# Design review: a nanobody against a HicA family toxin

The target is a bacterial addiction module toxin of the HicA family.

Target sequence: MSGVIPSLSPKEVTSALERLGFTCHRQKGSHKIYVKDDHQVTVPFHAKDLKKGTLHQIIKGTGVSVEEFLKNL

Starting nanobody, numbered sequentially rather than by an antibody scheme: EVQLVESGGGLVQPGGSLRLSCAASGFTFDDYFMSWVRQAPGKGLEWVAVILRHGTPADYVDSVKGRFTISRDNAKKSLYLQMNSLRAEDTAVYYCARLVLVDSEGGEFGPDVRGQGTLVTVSS

Structure prediction before any mutation:
């Protein structure tokens, strides 16, 4: 059978960012800004799950690999 | 030895409920995403639900949304599937599966261990 890519909510993503050492710096409307060192990541904080493209861009913004990010879920 | 043992299947009427259990042993249960998969008679395997390490459900196949609930108890090393409002099309062998990362670029997970399954039959 084919694999599965989990659907992640903004809350699950922001929790993973916190486990990686990011903190919420500020919120602009429906977006939360997370920072660690020289990295800044913006998370759309909606009620529904993040699209894979948006999730991928958030993970890239952290500076860690996809594998490392997913270990924090 | 890594083992997953499913239980709780049986014969139930449409509209009924069942709760499936999966007992895990031989590995650090908390470190893995877990899932339920099912195989209807004469069909291939279908993902039913996925749950993250901390107990947050991550996915349900559309046909079971609002009716099925995946959960886990990490202290008991157990995975559960509460099935409500059962329909004939839910008839299948249900498997508990441990998930591992199979495509790190895409964040794709696949089953590396699954149990022997528990049969659920929904018949009027």
């Amino acid at each position: 059978m084919s694999g599965v890519i989990p659907s992640l909510s903004p809350k699950e993503v922001t929790s993973a960012l916190e486990r990686l050492g990011f903190t919420c710096h500020r919120q602009k409307g429906s977006h939360k800004i997370y920072v660690k060192d020289d990295h800044q990541v913006t998370v759309p904080f909606h009620a529904k799950d993040l699209k894979k493209g948006t999730l991928h861009q958030i993970i890239k913004g952290t500076g860690v690999s996809v594998e490392e990010f997913l270990k924090n879920l | 030895e890594v083992q997953l043992v499913e239980s709780g299947g049986g014969l139930v009427q449409p509209g009924g409920s069942l709760r499936l259990s999966c007992a895990a042993s031989g590995f650090t249960f908390d470190d893995y995403f877990m899932s339920w998969v099912r195989q209807a008679p004469g069909k291939g395997l279908e993902w039913v639900a996925v749950i993250l390490r901390h107990g947050t459900p991550a996915d349900y196949v559309d046909s079971v949304k609002g009716r099925f609930t995946i959960s886990r108890d990490n202290a008991k090393k157990s995975l559960y599937l509460q099935m409500n409002s059962l329909r004939a099309e839910d008839t299948a062998v249900y498997y508990c599966a441990r998930l591992v990362l199979v495509d790190s670029e895409g964040g794709e997970f696949g089953p590396d261990v699954r149990g022997q399954g528990t049969l659920v039959t929904v018949s009027s």

All structures and binding effects described here are computed predictions, not experimental measurements.

## 1. S104G + G107I + F109L

All three mutations fall in the binder's CDR3. Ser104 and Gly107 only graze the target, while Phe109 rests on target Pro6 and Leu70 and shares a backbone hydrogen bond with target Val4. The set is predicted to make the binder bind about as well as before, so the starting design remains the running best.

Ile107 reaches target Ile5, Leu55, His56 and Val66, but Leu109 gives up target Leu70, Gly104 holds no steady contact, and binder Glu108 loses its hydrogen bond to target Gly3. Gains and losses may cancel.

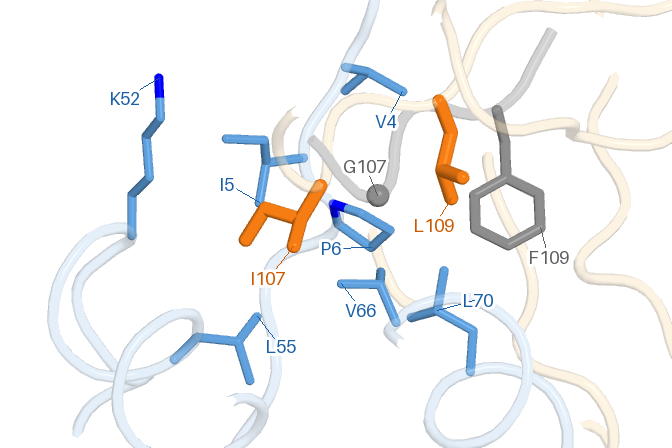
G107I and F109L near target Pro6, Leu55, Val66 and Leu70, with old side chains gray, new ones orange and target residues blue. The close-ups each come from a single predicted structure, whose polar contacts are dashed; the text counts only contacts that most of the models share.

## 2. A58N

Binder Ala58, in CDR2, lies just within reach of target Pro6 and Ser7. The predicted affinity of the A58N mutant, set against the running best, comes out behind, and alanine stays.

The mutant has no reliable modelled placement. A larger, polar side chain may fit poorly beside this target loop.

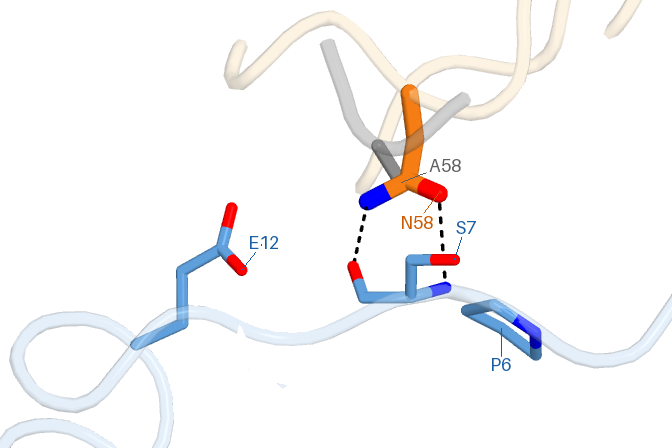
A58N beside target Pro6, Ser7 and Glu12.

## 3. H54G + S104Y + F109V

In CDR2, His54 contacts target Arg19 and Leu73. In CDR3, Ser104 skims target Val66 and Phe109 covers target Pro6 and Leu70. Binding after these mutations is predicted to be reduced, and the set is dropped.

No dependable complex emerges. Glycine and valine both remove side-chain surface that touches the target, a plausible cost, although the three effects cannot be separated.

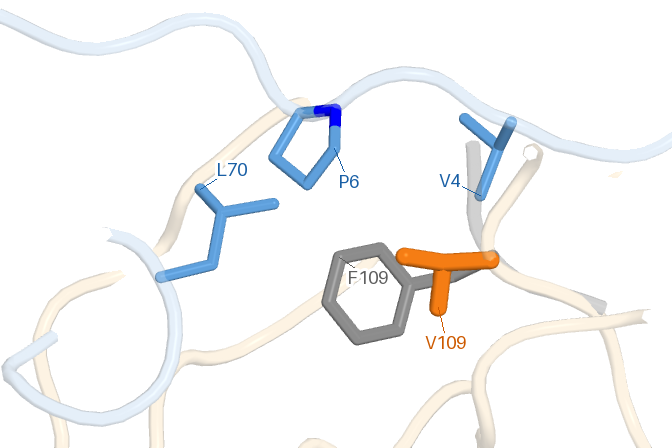
F109V, overlaid on the earlier pose, with target Val4, Pro6 and Leu70.

## 4. G107K

Binder Gly107 makes only glancing contact with target Val4, Ile5, Pro6 and Val66. Taken on its own, G107K appears to disfavor binding in the prediction, so the running best is unchanged.

How this mutant would sit is uncertain. The neighboring target residues are nonpolar and probably offer little compensation for taking a charged amine out of water.

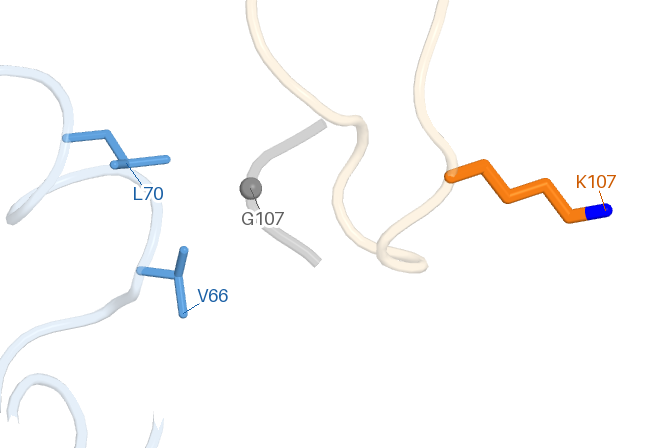
G107K, overlaid on the earlier pose, with target Val66 and Leu70.

## 5. G107Y

The same lightly engaged binder glycine now becomes tyrosine. G107Y is predicted to make the binder bind the target better, and this mutant becomes the running best.

Tyr107 lies against target Lys52, Leu55, His56, Ile59 and Val66 and forms a hydrogen bond with that histidine. The likely benefit is that its ring covers a largely hydrophobic patch that glycine leaves open.

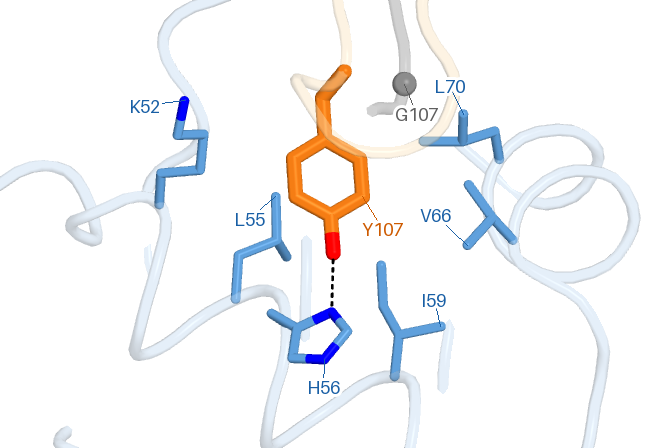
G107Y among target Lys52, Leu55, His56, Ile59 and Val66.

## 6. R53G + L101F + F109S

Arg53, in CDR2, leans on target Lys71 and hydrogen-bonds to the backbone of target Leu70 and Leu73. In CDR3, Leu101 touches target Leu70, and Phe109 touches target Pro6 and Leu70. Set against the running best, the mutant's computed affinity comes out far behind, and it is discarded.

There is no trustworthy bound structure to inspect. All three original residues meet target Leu70, so shrinking two and enlarging the third may disrupt the fit around it.

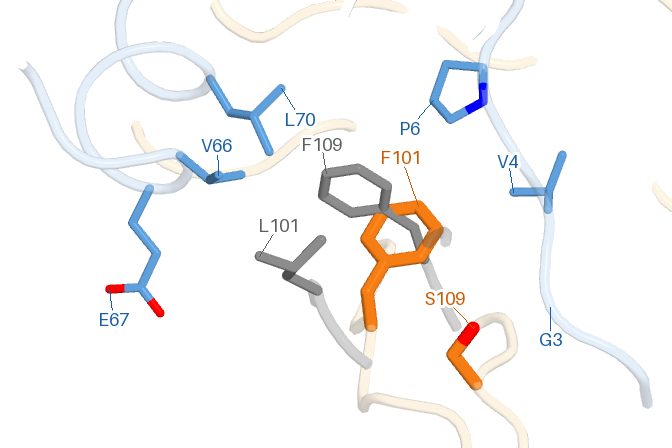
L101F and F109S, overlaid on the earlier pose, with target Val4, Pro6, Glu67 and Leu70.

## 7. L52D + G106I

Leu52, in CDR2, nestles against target Leu8, Glu12 and Leu73, while Gly106, in CDR3, brushes target Ile5 and Lys52. Predicted binding after the pair is sharply reduced, and neither mutation is kept.

The binding mode is unresolved. Aspartate would put a negative charge beside two target leucines and a glutamate, which is probably unfavorable. Replacing glycine could also strain CDR3.

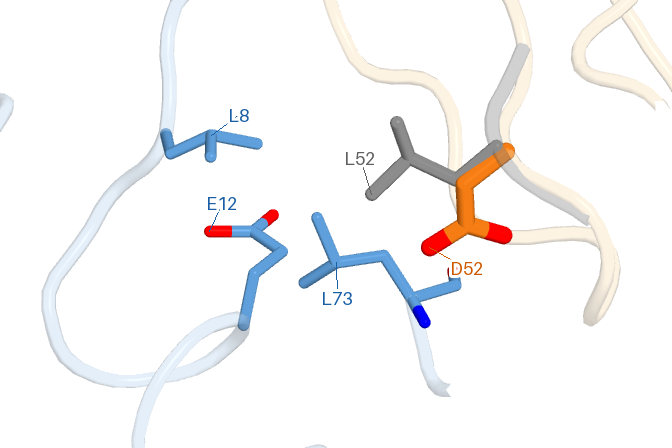
L52D, overlaid on the earlier pose, with target Leu8, Glu12 and Leu73.

## 8. R53W + Y107F

Binder Arg53 engages target Leu70, Lys71 and Leu73, and binder Tyr107 covers the patch around target Leu55 while bonding to target His56. Taken together, the mutations appear to disfavor modelled binding, so the G107Y mutant remains the running best.

Lacking the hydroxyl, Phe107 leaves target Lys52 and His56 and picks up target Pro6, Leu8 and Leu70. Trp53 stays with target Leu70 and Lys71 but loses the backbone bond to target Leu73. Either rearrangement could account for the decline.

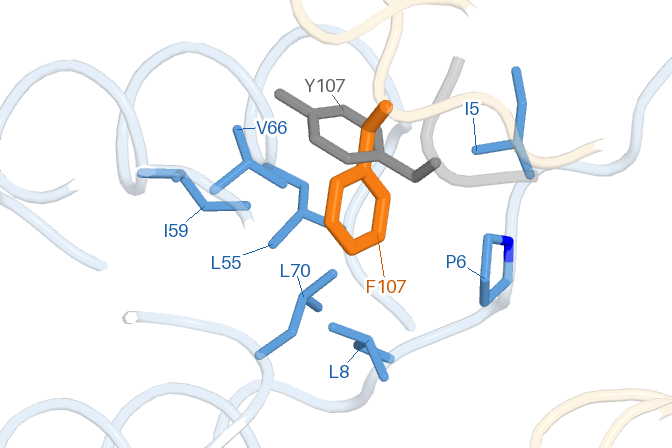
Y107F with target Pro6, Leu8, Leu55, Ile59, Val66 and Leu70.

## 9. E108W

Glu108, in CDR3, lies along target Gly3 and Ile5 and hydrogen-bonds to the backbone of that glycine. E108W is predicted to make the binder bind much worse, and glutamate stays.

The mutant cannot be placed with confidence. Tryptophan lacks the hydrogen-bond acceptors of a carboxylate, and its bulk may crowd the target's N-terminal segment.

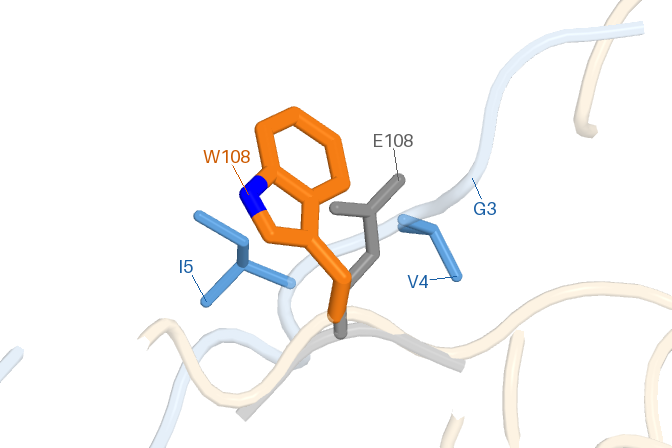
E108W beside target Gly3, Val4 and Ile5.

## 10. L52E

Binder Leu52, which contacts target Leu8, Glu12 and Leu73, is this time mutated alone. The expected affinity of L52E comes out far behind that of the running best, and leucine is retained.

No convincing pose is available, but lost hydrophobic packing and repulsion from target Glu12 are likely causes. The same chemistry would fit the aspartate in mutant 7.

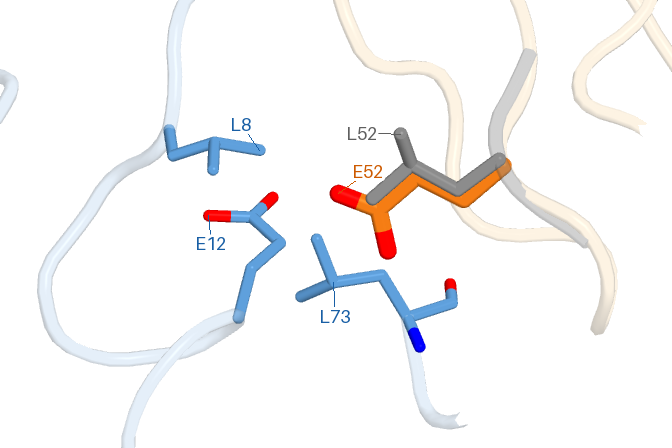
L52E, overlaid on the earlier pose, with target Leu8, Glu12 and Leu73.

## 11. L101N + G106N + F109I

Within CDR3, Leu101 contacts target Leu70, Gly106 skims target Ile5 and Lys52, and Phe109 spans target Pro6 and Leu70. Binding after the three mutations is computed to be reduced, and none is carried forward.

Both asparagines keep their predecessors' contacts. Ile109 retains the backbone bond to target Val4 and packs against target Val4 and Pro6, but no longer reaches target Leu70. Binder Tyr107 also loses its hydrogen bond to target His56. A polar residue against target Leu70 and a resettled loop may both contribute.

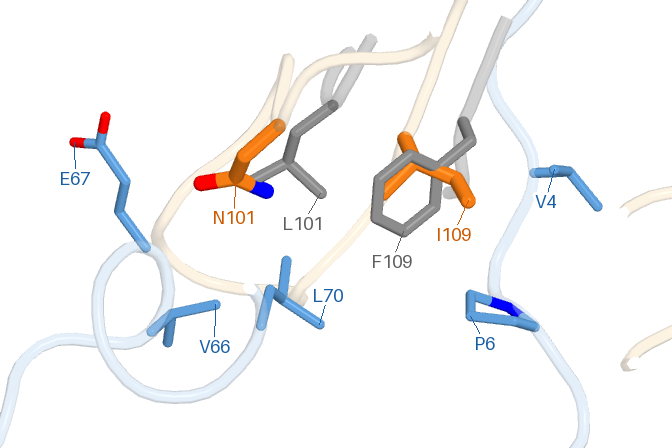
F109I and L101N with target Val4, Pro6, Val66 and Leu70.

## 12. F33M

Phe33, in CDR1, bridges target Pro6 and Leu73. Taken on its own, F33M appears to weaken predicted binding, so phenylalanine stays.

Met33 holds target Pro6 but loses target Leu73, while binder Ala58 gains contact with the proline. A broad, rigid ring probably joins the two ends of the target chain more effectively than flexible methionine does.

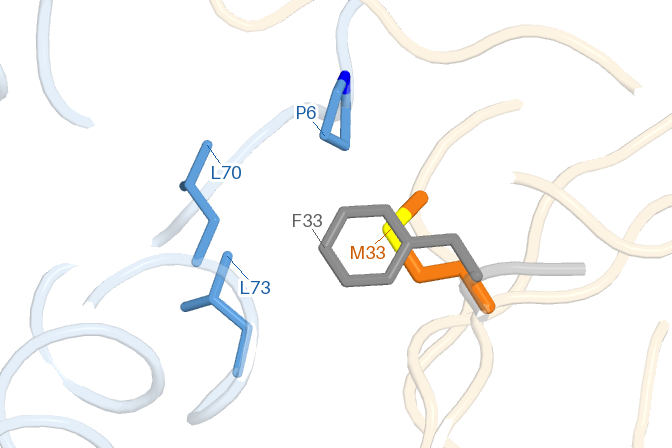
F33M with target Pro6, Leu70 and Leu73.

## 13. H54R + Y107L

Binder His54 contacts target Arg19, Asn72 and Leu73. Binder Tyr107 occupies the patch around target Leu55, with its hydrogen bond to target His56. The pair is predicted to make the binder bind better, and both mutations enter the running best.

Leu107 makes no hydrogen bond but keeps the nonpolar contacts with target Leu55, Ile59 and Val66. Arg54 lies against target Leu73 and Arg19, bringing two positive charges close together. A good aliphatic fit at binder position 107 may outweigh that repulsion, though neither mutation is tested alone.

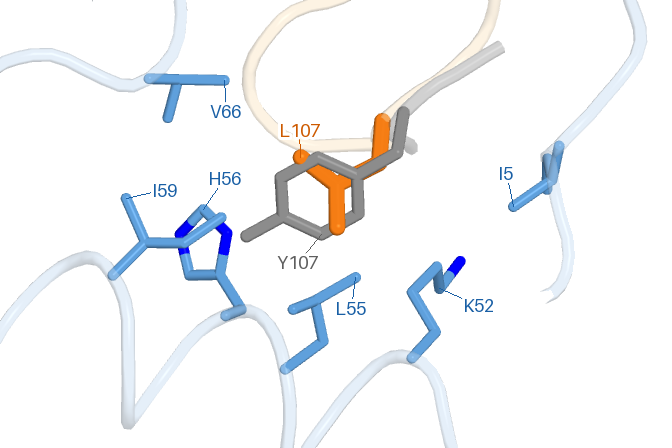
Y107L with target Lys52, Leu55, His56, Ile59 and Val66.

## 14. R53P

In the running best, binder Arg53 rests on target Lys71 and hydrogen-bonds to its backbone. The modelled affinity of the R53P mutant comes out ahead, making it the new running best.

Pro53 gives up the hydrogen bond and fits against target Lys71 and Leu73. Binder Asp31 now meets target Lys71, and the backbone of binder Ser104 bonds to target His56. Binder Phe33 trades target Leu73 for Leu70, and binder Ala58 releases target Pro6 and Ser7. Proline may stiffen CDR2 in a suitable shape, and removing a positive charge near the target lysine may also help.

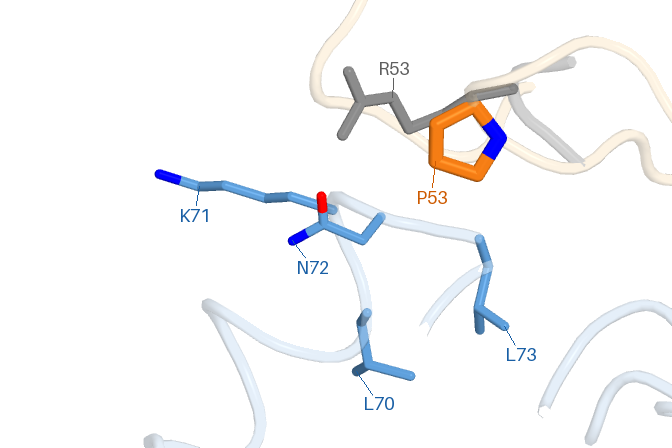
R53P beside target Leu70, Lys71, Asn72 and Leu73.

## 15. L107N

Binder Leu107 now sits against target Leu55 and His56. Predicted binding after L107N is greatly reduced, and leucine stays.

The modelled complex is too uncertain to show new contacts. Asparagine is roughly the size of leucine but polar, which suggests that this position depends on hydrophobic character. The result with lysine in mutant 4 agrees.

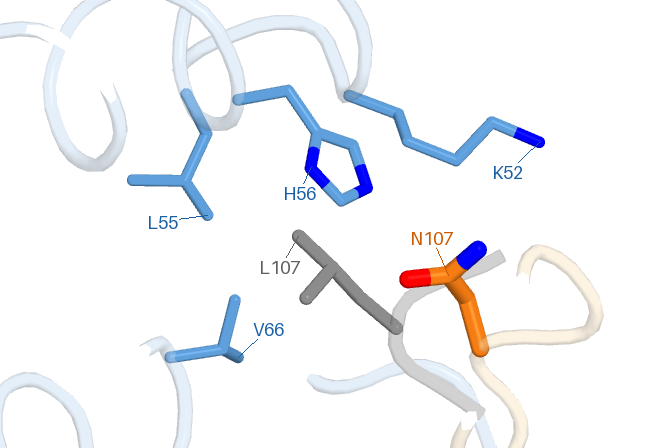
L107N, overlaid on the earlier pose, with target Lys52, Leu55, His56 and Val66.

## 16. R54H + S104Y + F109L

Binder Arg54 touches target Arg19 and Leu73, binder Ser104 bonds through its backbone to target His56, and binder Phe109 covers target Pro6 and Leu70. Taken as a group, the mutations appear to favor binding in the prediction, and all three join the running best.

The restored His54 removes the like-charge pairing with target Arg19, touches target Asn72 and gains a hydrogen bond to the backbone of target Leu73. Tyr104 keeps its backbone bond and adds packing against target Val66, which binder Leu101 also reaches. Leu109 loses target Leu70 but preserves the backbone bond to target Val4. Charge relief and added packing are plausible reasons, but no single mutation can be credited.

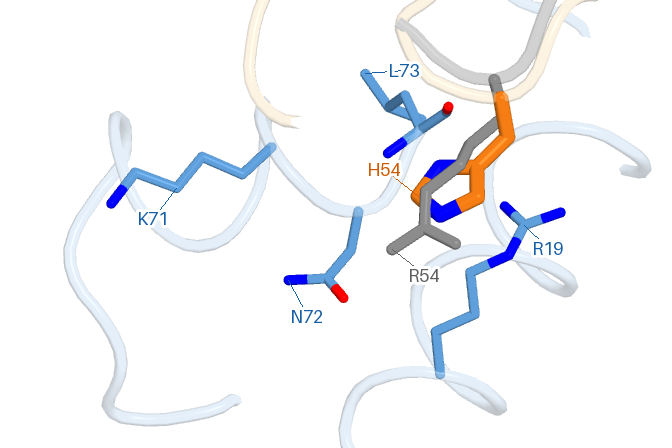
R54H with target Arg19, Lys71, Asn72 and Leu73.

## 17. D30N

Asp30, in CDR1, has only marginal contact with target Lys71. D30N is expected to make the binder bind essentially no differently, so the running best keeps aspartate.

Asn30 is just as peripheral. The position is probably too exposed to water for its charge to matter much.

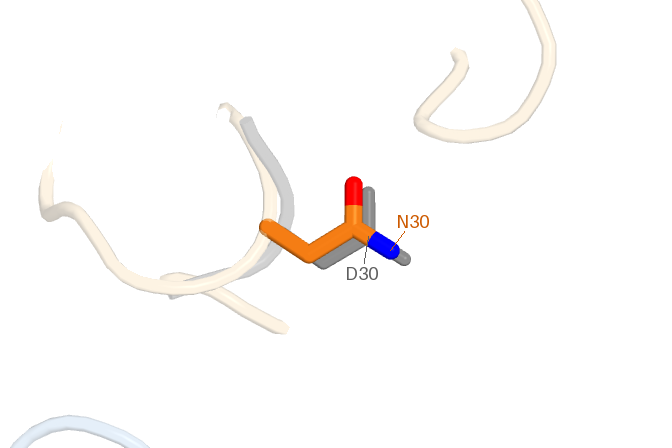
D30N, with no target residue close enough to be drawn.

## 18. L52F

Binder Leu52 still contacts target Leu8, Glu12 and Leu73. The predicted affinity of the L52F mutant, set against the running best, comes out about even, and the mutation is not adopted.

Phe52 meets the same target residues. Binder His54 gains a hydrogen bond to the backbone of target Lys71, while binder Thr56 and Leu107 lose touch with target Glu12 and Lys52, respectively. Given the results with acidic residues, nonpolar character seems to matter more here than exact size.

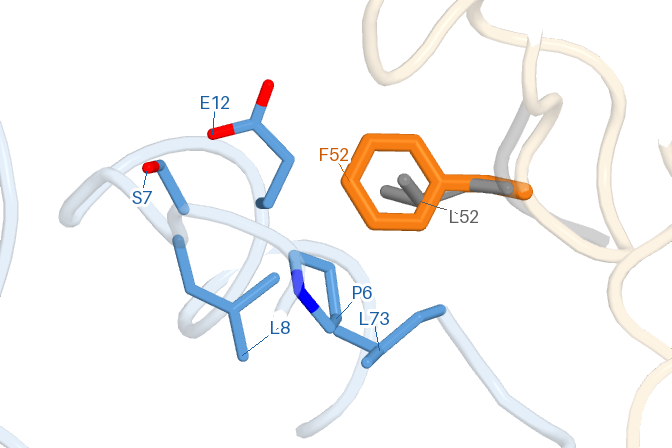
L52F with target Pro6, Leu8, Glu12 and Leu73.

## The overall best design

Mutant 16 is the overall best. It differs from the start by R53P + S104Y + G107L + F109L, has a confidently modelled interface, and is predicted to bind far better than the starting nanobody.

Final sequence: EVQLVESGGGLVQPGGSLRLSCAASGFTFDDYFMSWVRQAPGKGLEWVAVILPHGTPADYVDSVKGRFTISRDNAKKSLYLQMNSLRAEDTAVYYCARLVLVDYEGLELGPDVRGQGTLVTVSS

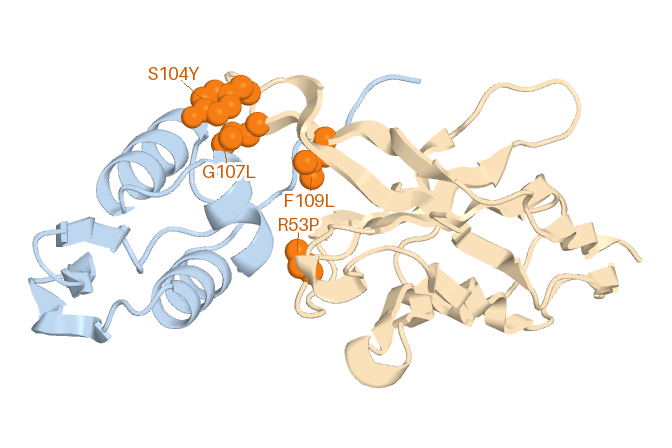
The whole final complex, with the target pale blue, the binder pale orange and side chains that differ from the start as orange spheres.

## What this target wants from a binder

The predictions favor a hydrophobic side chain at binder position 107, facing the patch around target Leu55 and His56. Tyrosine improves on glycine, and leucine serves in the best design. Hydrophobicity is no guarantee, since the combination containing isoleucine is neutral and the one containing phenylalanine falls behind.

Around the target's C-terminal end, they favor Phe33, leucine or phenylalanine at position 52, and Pro53 in the binder. Binder His54, Leu101 and Tyr104 add contacts in this region, although their support comes only from combined mutations.

The target's N-terminal segment is held in the models by binder framework residues Val37, Leu45 and Trp47, along with binder Val50 and Pro111, none of which is varied here. Binder Glu108 and the backbone of position 109 supply hydrogen bonds to that segment, and either phenylalanine or leucine at 109 can cover target Pro6.

The predictions argue against lysine or asparagine at binder position 107, an acid at 52, tryptophan at 108, methionine at 33 and asparagine at 58. Valine, serine and isoleucine at 109 deserve caution, as each appears only in a combination with weaker predicted binding. Overall, the models favor covering the target's nonpolar patches while preserving the hydrogen bonds to its backbone at both ends of the chain.